The target was molybdopterin converting factor.

Target sequence: MPCILVRYFAAAAEAAGCEEEHVEATSLGEAKDALLSAHPALEPVIVKGTFLVDGIASRDPARPISAQIDVLPPFSGG

Starting minibinder: NRLIYRIEKNYLEMEYAGNKITVTLKGNKIIYTIIKSDLAKNEEAREIIKTMIFILEEVGGSDKLTEEEAKALLEVLKLLVKRLEEVLQ

Structure prediction before any mutation:
Amino acid sequence: MPCILVRYFAAAAEAAGCEEEHVEATSLGEAKDALLSAHPALEPVIVKGTFLVDGIASRDPARPISAQIDVLPPFSGG
Amino acid sequence: NRLIYRIEKNYLEMEYAGNKITVTLKGNKIIYTIIKSDLAKNEEAREIIKTMIFILEEVGGSDKLTEEEAKALLEVLKLLVKRLEEVLQ
Repeated sequence: MPCILVRYFAAAAEAAGCEEEHVEATSLGEAKDALLSAHPALEPVIVKGTFLVDGIASRDPARPISAQIDVLPPFSGG
Repeated sequence: NRLIYRIEKNYLEMEYAGNKITVTLKGNKIIYTIIKSDLAKNEEAREIIKTMIFILEEVGGSDKLTEEEAKALLEVLKLLVKRLEEVLQ
């Protein structure tokens, strides 16, 4: 199972309790499930936030991950 | 086609293959412009530019961003321009 880097920004980092970590996941959907399991407080971020998979925005749960995801929180006005 | 960009503490601009993006951070506000083009042939570069546009259109123009959120948005966009430069080398 490949280990990927997860990087959190702003309120996402506060909800996760860290700015980055490594998780085992092969797809965006798997990563979201793992992050929610590890950090229940991330639920609003996982539901409404923005995910960059290897630098590319995606909402597709089947999107494969090569190296990392970047997690942006839902923005207040958005 | 050549990538042209400028990055400053509170400002970002890039132009590549007819796509042009400018971003100014002013307190808690993101002021931006976007000109879109399909002329880029590098698939990864196209996806990075689409990601920048998606981020700006999703949240840019909101008058409810916190200053921390606006700073984070600009930092992500700066990192994407650097990744774009790497992809095009």

All structures, and all verdicts on whether a mutation helped or hurt binding, were computed rather than measured.

## Candidate 1: position 58

With the starting design as the template, this candidate had alanine in place of Glu58, a residue in the binder's first helix with no consistent target contact. Predicted binding was reduced, and the template was kept. The model could not place the candidate reliably on the target, and the contacts did not explain why.

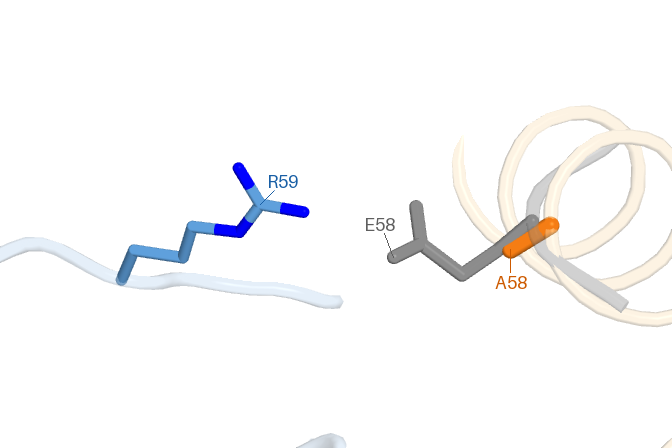
Alanine in place of Glu58 near target Arg59, overlaid on the template's pose, with the old side chain gray, the new one orange and target residues blue. Each close-up shows one of several predicted models, with close polar atoms joined by dashes; the text follows the consensus of the predictions, so the two can differ.

## Candidate 2: positions 51 and 64

Two mutations came together: tryptophan in place of Thr51 and glutamine in place of Lys64. Thr51, in the first helix, lay against target Ala57 and hydrogen-bonded to its backbone, while the loop residue Lys64 only grazed target Ser76. The pair scored far below the template and was dropped. No dependable bound arrangement emerged. Losing the threonine's hydrogen bond was a plausible cause, but this candidate could not separate the two mutations.

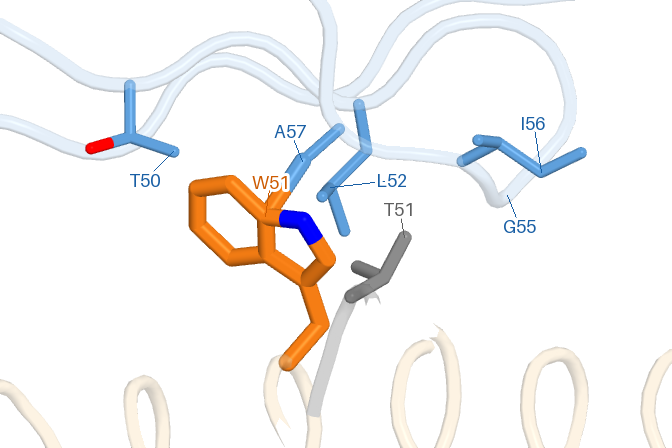
Tryptophan in place of Thr51, with target Leu52, Ile56 and Ala57.

## Candidate 3: position 69

Isoleucine was put in place of Glu69, in the second helix. The glutamate had rested on target Phe75 and hydrogen-bonded to both the backbone and the side chain of target Ser76. Predicted binding fell, so Glu69 stayed. The candidate's position on the target was uncertain. A hydrocarbon side chain cannot form hydrogen bonds, which probably accounted for the loss.

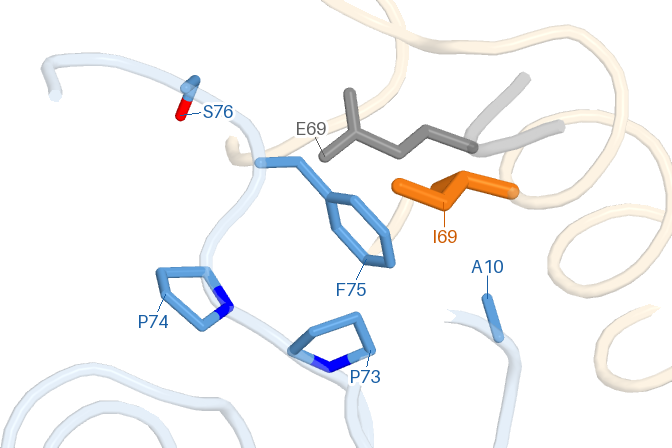
Isoleucine in place of Glu69, with target Pro74, Phe75 and Ser76.

## Candidate 4: position 69

Aspartate in place of Glu69 shortened the side chain that met target Phe75 and Ser76 by one methylene group. This candidate scored below the template and was set aside. It had no reliable placement on the target. Negative charge alone was apparently insufficient, perhaps because the carboxylate also had to reach Ser76.

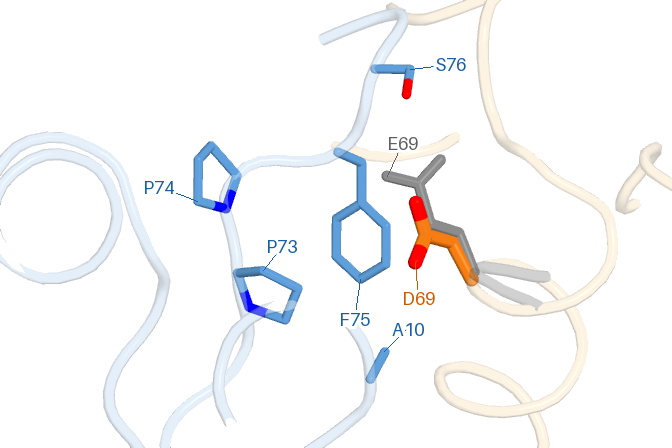
Aspartate in place of Glu69, overlaid on the template's pose near target Phe75 and Ser76.

## Candidate 5: position 62

In the loop between the helices, tyrosine went in place of Ser62, which had lightly brushed target Gly77. Predicted binding was greatly improved, and this candidate became the template. Tyr62 itself made no persistent target contact, although binder Ala72 now met target Phe9. The contacts at position 62 did not explain the gain, which may have come indirectly from a change in how the binder sat.

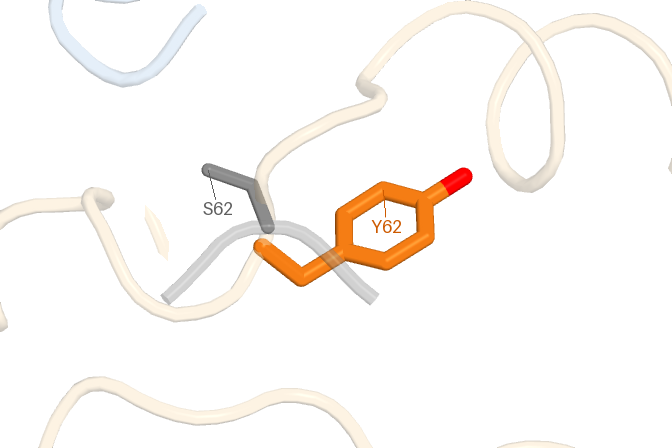
Tyrosine in place of Ser62, with the earlier binder overlaid on the new pose and no target residue near enough to draw.

## Candidate 6: position 79

This candidate carried valine in place of Leu79, a second-helix residue that leaned on target Phe9. It scored far below the template, and leucine was retained. Val79 lost the Phe9 contact and only skimmed target Arg7. Although also hydrophobic, valine was probably too short to reach the aromatic ring.

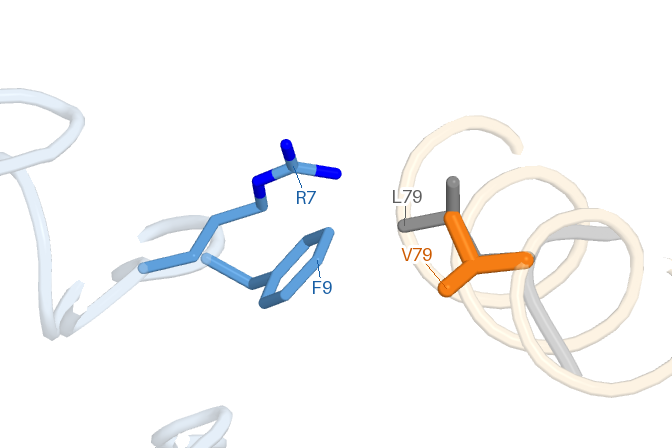
Valine in place of Leu79, with target Arg7 and Phe9.

## Candidate 7: position 69

Aspartate in place of Glu69 was tried on the Tyr62 template, where the glutamate lay against target Phe75 and Ser76 and hydrogen-bonded to the serine. A large reduction in predicted binding followed, and the template stood. Asp69 still touched Phe75 but made no bonds to Ser76, supporting the inference that side-chain length mattered.

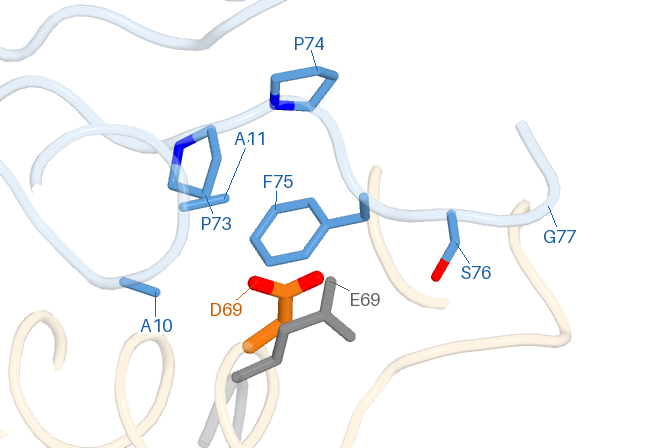
Aspartate in place of Glu69, with target Phe75, Ser76 and Gly77.

## Candidate 8: position 75

Lysine in place of binder Glu75 reversed the charge at a second-helix position that had no lasting target contact. The candidate scored above the template and replaced it. Lys75 lay against target Phe9, while binder Ala72 gave up its contact with that ring. Lysine's long hydrocarbon stem and terminal positive charge can both suit an aromatic face, and either might have contributed.

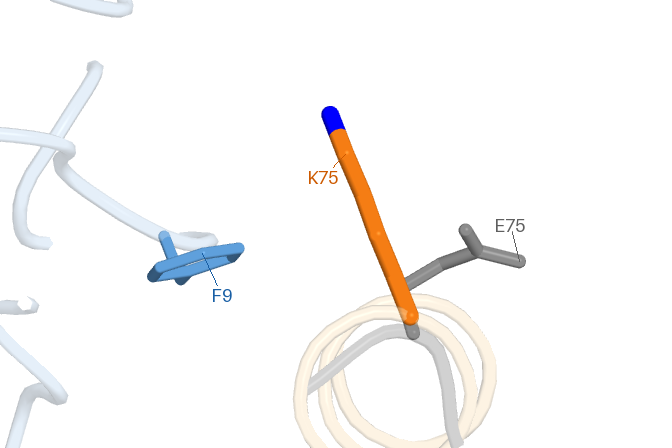
Lysine in place of Glu75, beside target Phe9.

## Candidate 9: position 80

The next mutation was tyrosine in place of Leu80, which extended from the second helix onto target Leu52 and Gly55. Predicted binding was sharply reduced, and the mutation was discarded. Tyr80 kept those contacts and added a hydrogen bond to target Asp70. However, binder Thr51 lost its contact with target Ile56 and its bond to the Ala57 backbone, and binder Val76 parted from target Leu72. The larger ring seemed to gain a local bond at the expense of the surrounding fit.

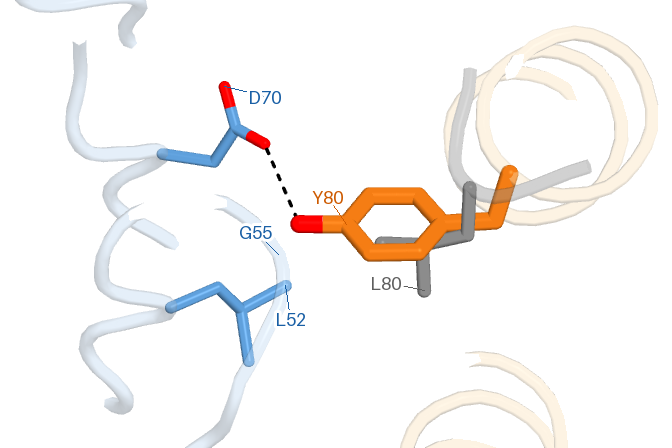
Tyrosine in place of Leu80, with target Leu52, Gly55 and Asp70.

## Candidate 10: position 79

Glutamine was placed in the second helix in place of Leu79, a partner of target Phe9. The result scored below the template, which was retained. Gln79 made only glancing contacts with target Arg7, Phe9 and Asp70. Taken with the valine result, this suggested that the position needed both sufficient reach and a nonpolar tip.

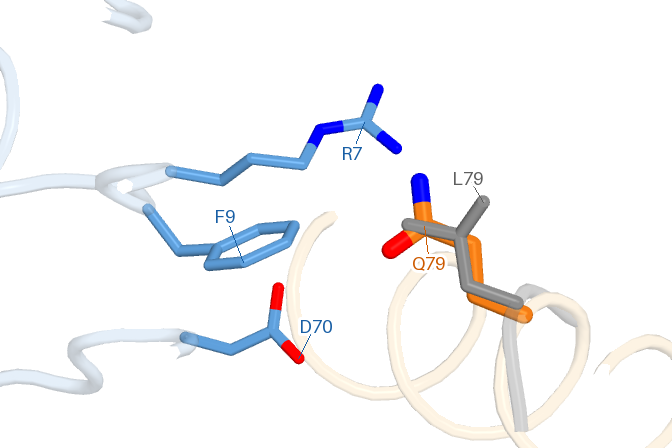
Glutamine in place of Leu79, with target Arg7, Phe9 and Asp70.

## Candidate 11: positions 47 and 69

Isoleucine in place of Glu47 was combined with valine in place of Glu69. Glu47, in the first helix, had touched target Ile56, and Glu69 had engaged target Phe75 and Ser76. Predicted binding dropped steeply, so neither mutation was carried forward. The model found no convincing complex. Removal of the hydrogen bonds to Ser76 was a likely contributor, but the effect of Ile47 could not be isolated.

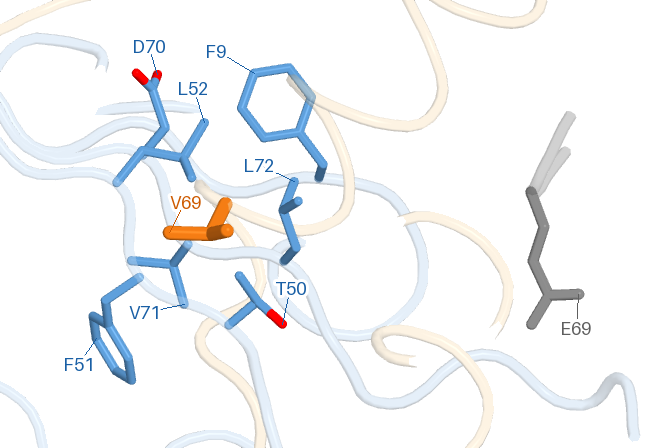
Valine in place of Glu69, overlaid on the template's pose, with target Phe9, Leu52 and Leu72.

## Candidate 12: position 69

Lysine in place of Glu69 put a positive charge where the carboxylate had bonded to target Ser76, next to Phe75. This candidate scored far below the template and went no further. Lys69 touched Phe75 and hydrogen-bonded to its backbone, but the Ser76 bonds disappeared. So did the contacts that binder Tyr62 made with target Gly77 and Gly78 in this template. Length alone seemed inadequate, since lysine donates hydrogen bonds where glutamate accepts them.

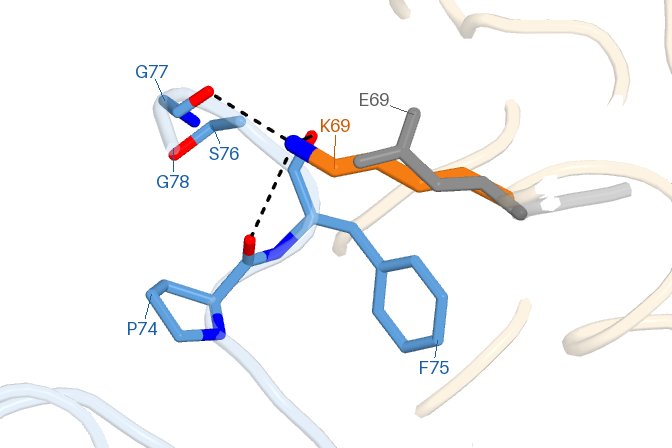
Lysine in place of Glu69, with the target segment from Pro74 to Gly78.

## Candidate 13: positions 47 and 62

This candidate had glutamine in place of Glu47 and serine in place of Tyr62, restoring the original loop residue. Glu47 had rested on target Ile56, and Tyr62 on target Phe75, Gly77 and Gly78. Predicted binding was improved, and both mutations entered the template. Gln47 kept the Ile56 contact, Ser62 only grazed target Ser76, and binder Arg83 regained a hydrogen bond to the backbone of target Asp54 that had been present at the start.

Neither mutation could be credited alone, and the recovered bond was only a possible explanation. Tyrosine's earlier advantage had evidently not made it indispensable.

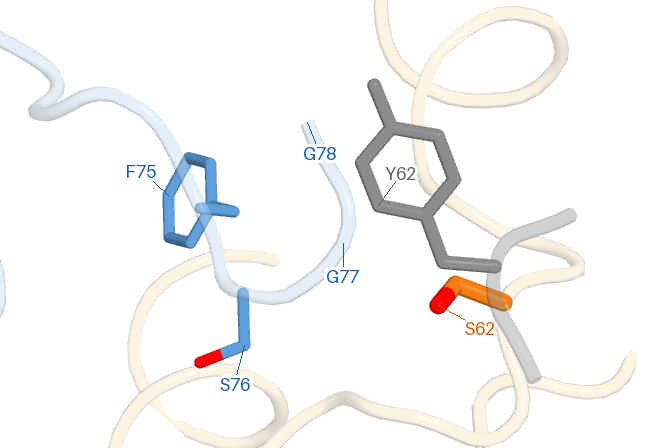
Serine in place of Tyr62, with target Phe75, Ser76, Gly77 and Gly78.

## Candidate 14: position 83

Tyrosine was introduced in place of Arg83, the second-helix residue bonded to the backbone of target Asp54. The candidate fell far below the template, so arginine remained. Tyr83 lay against target Asp54, Gly55 and Gln68 and hydrogen-bonded to Gln68, but the backbone bond was gone. The wider contact apparently could not replace a flexible, positively charged donor beside an acidic loop residue.

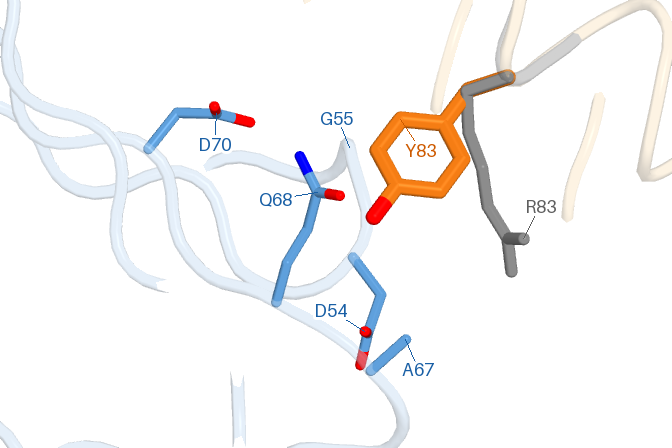
Tyrosine in place of Arg83, with target Asp54, Gly55 and Gln68.

## Candidate 15: position 69

On the template bearing Gln47 and Lys75, aspartate went in place of Glu69, which still touched target Phe75 and bonded to Ser76. Predicted binding was greatly reduced, and glutamate was kept. Asp69 retained only the Phe75 contact. The same direction of change on three templates pointed to a local need for glutamate's reach.

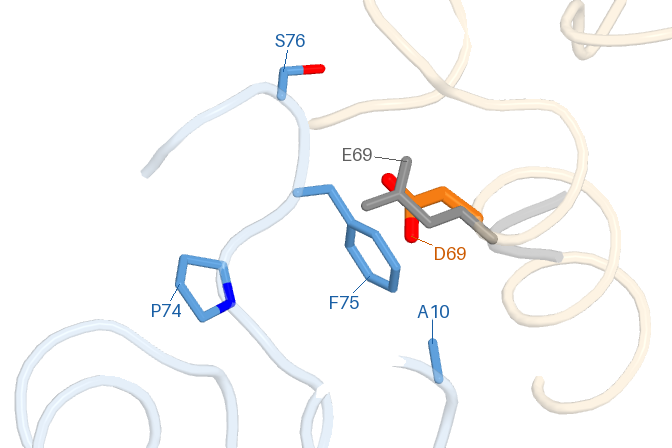
Aspartate in place of Glu69, with target Ala10, Pro74, Phe75 and Ser76.

## Candidate 16: position 73

Here the second helix carried tyrosine in place of Leu73, which had sat against target Phe75. The candidate scored far below the template and was not adopted. Tyr73 merely brushed the target from Leu72 to Phe75. Binder Glu69 lost its Phe75 contact and its bond to the Ser76 backbone, and binder Ile55 separated from target Leu52. As at position 80, an aromatic ring was probably too bulky for a space that suited leucine.

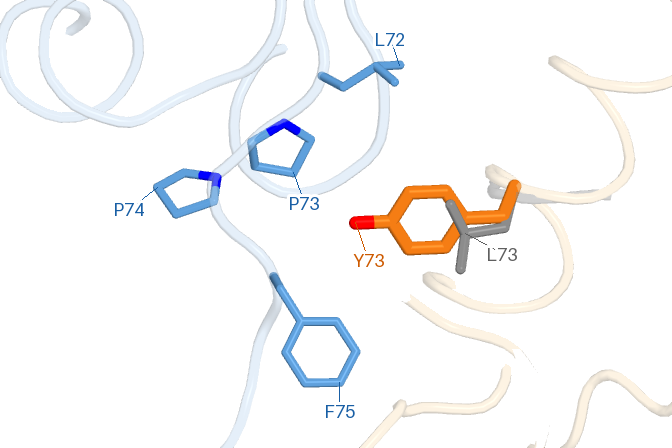
Tyrosine in place of Leu73, with target Leu72, Pro73, Pro74 and Phe75.

## Candidate 17: position 51

Tryptophan in place of Thr51 was now tested alone. In this template, the threonine nestled among target Leu52, Ile56 and Ala57 and hydrogen-bonded to the Ala57 backbone. Predicted binding was much reduced, leaving the template as it was. No trustworthy placement was obtained. Tryptophan was therefore unfavorable even without a change at Lys64, probably because its indole could neither fit the site nor reproduce the hydroxyl's bond.

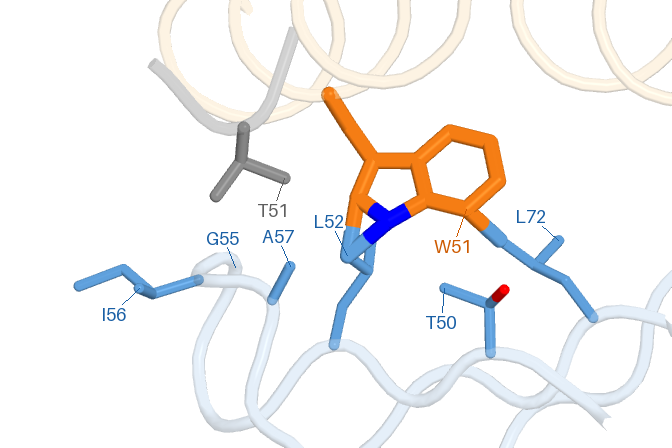
Tryptophan in place of Thr51, with target Leu52, Ile56, Ala57 and Leu72.

## Candidate 18: position 55

Glutamate in place of binder Ile55 changed a first-helix residue that rested on target Leu52. This candidate scored far below the template, and isoleucine was kept. The model could not settle on a bound arrangement. The likely cost was that of burying a charge against a nonpolar side chain while giving up a hydrophobic contact.

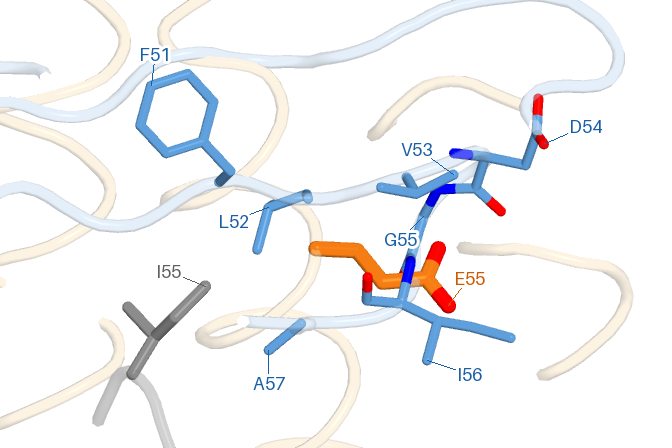
Glutamate in place of Ile55, overlaid on the template's pose, with the target segment from Phe51 to Ala57.

## Candidate 19: positions 51 and 54

The first helix received arginine in place of Thr51 and leucine in place of Phe54. Thr51 had contacted target Leu52, Ile56 and Ala57 and bonded to the Ala57 backbone, whereas Phe54 only skimmed target Thr50 and Ala57. Predicted binding was greatly reduced, and both mutations were dropped. The complex was too uncertain for new contacts to be assigned. Crowding at position 51 would agree with the tryptophan results, although Leu54 might also have contributed.

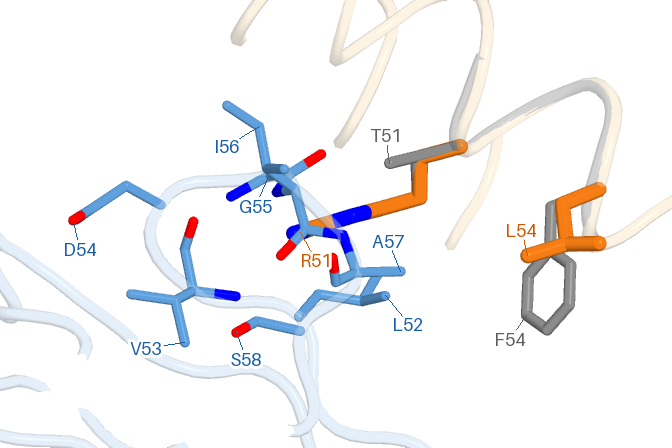
Arginine in place of Thr51 and leucine in place of Phe54, overlaid on the template's pose, with the target segment from Leu52 to Ser58.

## The resulting design

Candidate 13 was the best overall, with a confidently modelled interface and predicted binding far above that of the start. It differed from the start only by glutamine in place of Glu47 and lysine in place of Glu75.

Final sequence: NRLIYRIEKNYLEMEYAGNKITVTLKGNKIIYTIIKSDLAKNEEARQIIKTMIFILEEVGGSDKLTEEEAKALLKVLKLLVKRLEEVLQ

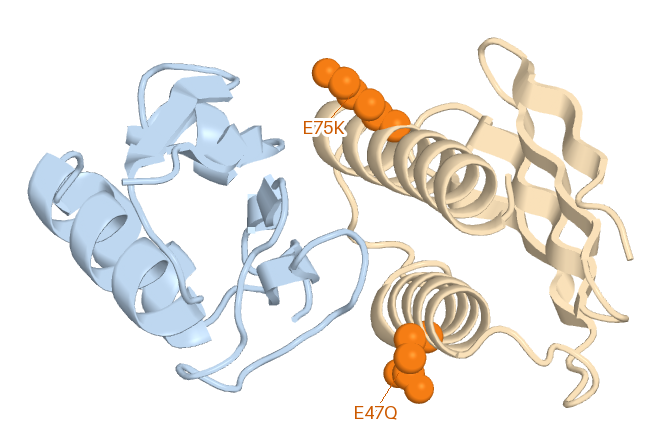
The final complex, with the target pale blue, the binder pale orange and the side chains that differ from the start shown as orange spheres.

The predictions favored a binder that covered the target's nonpolar residues with medium-sized aliphatic side chains. Binder Val59, Leu65 and Leu73 gathered around target Phe75, binder Ile55 and Leu80 met target Leu52, and binder Val76 and Leu79 covered target Phe9. Lysine was preferred to glutamate at binder position 75, also beside Phe9. Glutamine at position 47 suited target Ile56, although it was never tested alone.

The favored polar residues all hydrogen-bonded to the backbone of target loops: a small threonine at binder position 51 for Ala57, a full-length glutamate at 69 for Ser76, and arginine at 83 for Asp54. Every replacement tried at these positions reduced predicted binding. The predictions also argued against tyrosine at 73 or 80, a negative charge at 55, a shorter or polar side chain at 79, and, for reasons the contacts did not reveal, alanine at 58. On this target, they favored preserving the close fit and existing hydrogen bonds over trading them for new contacts.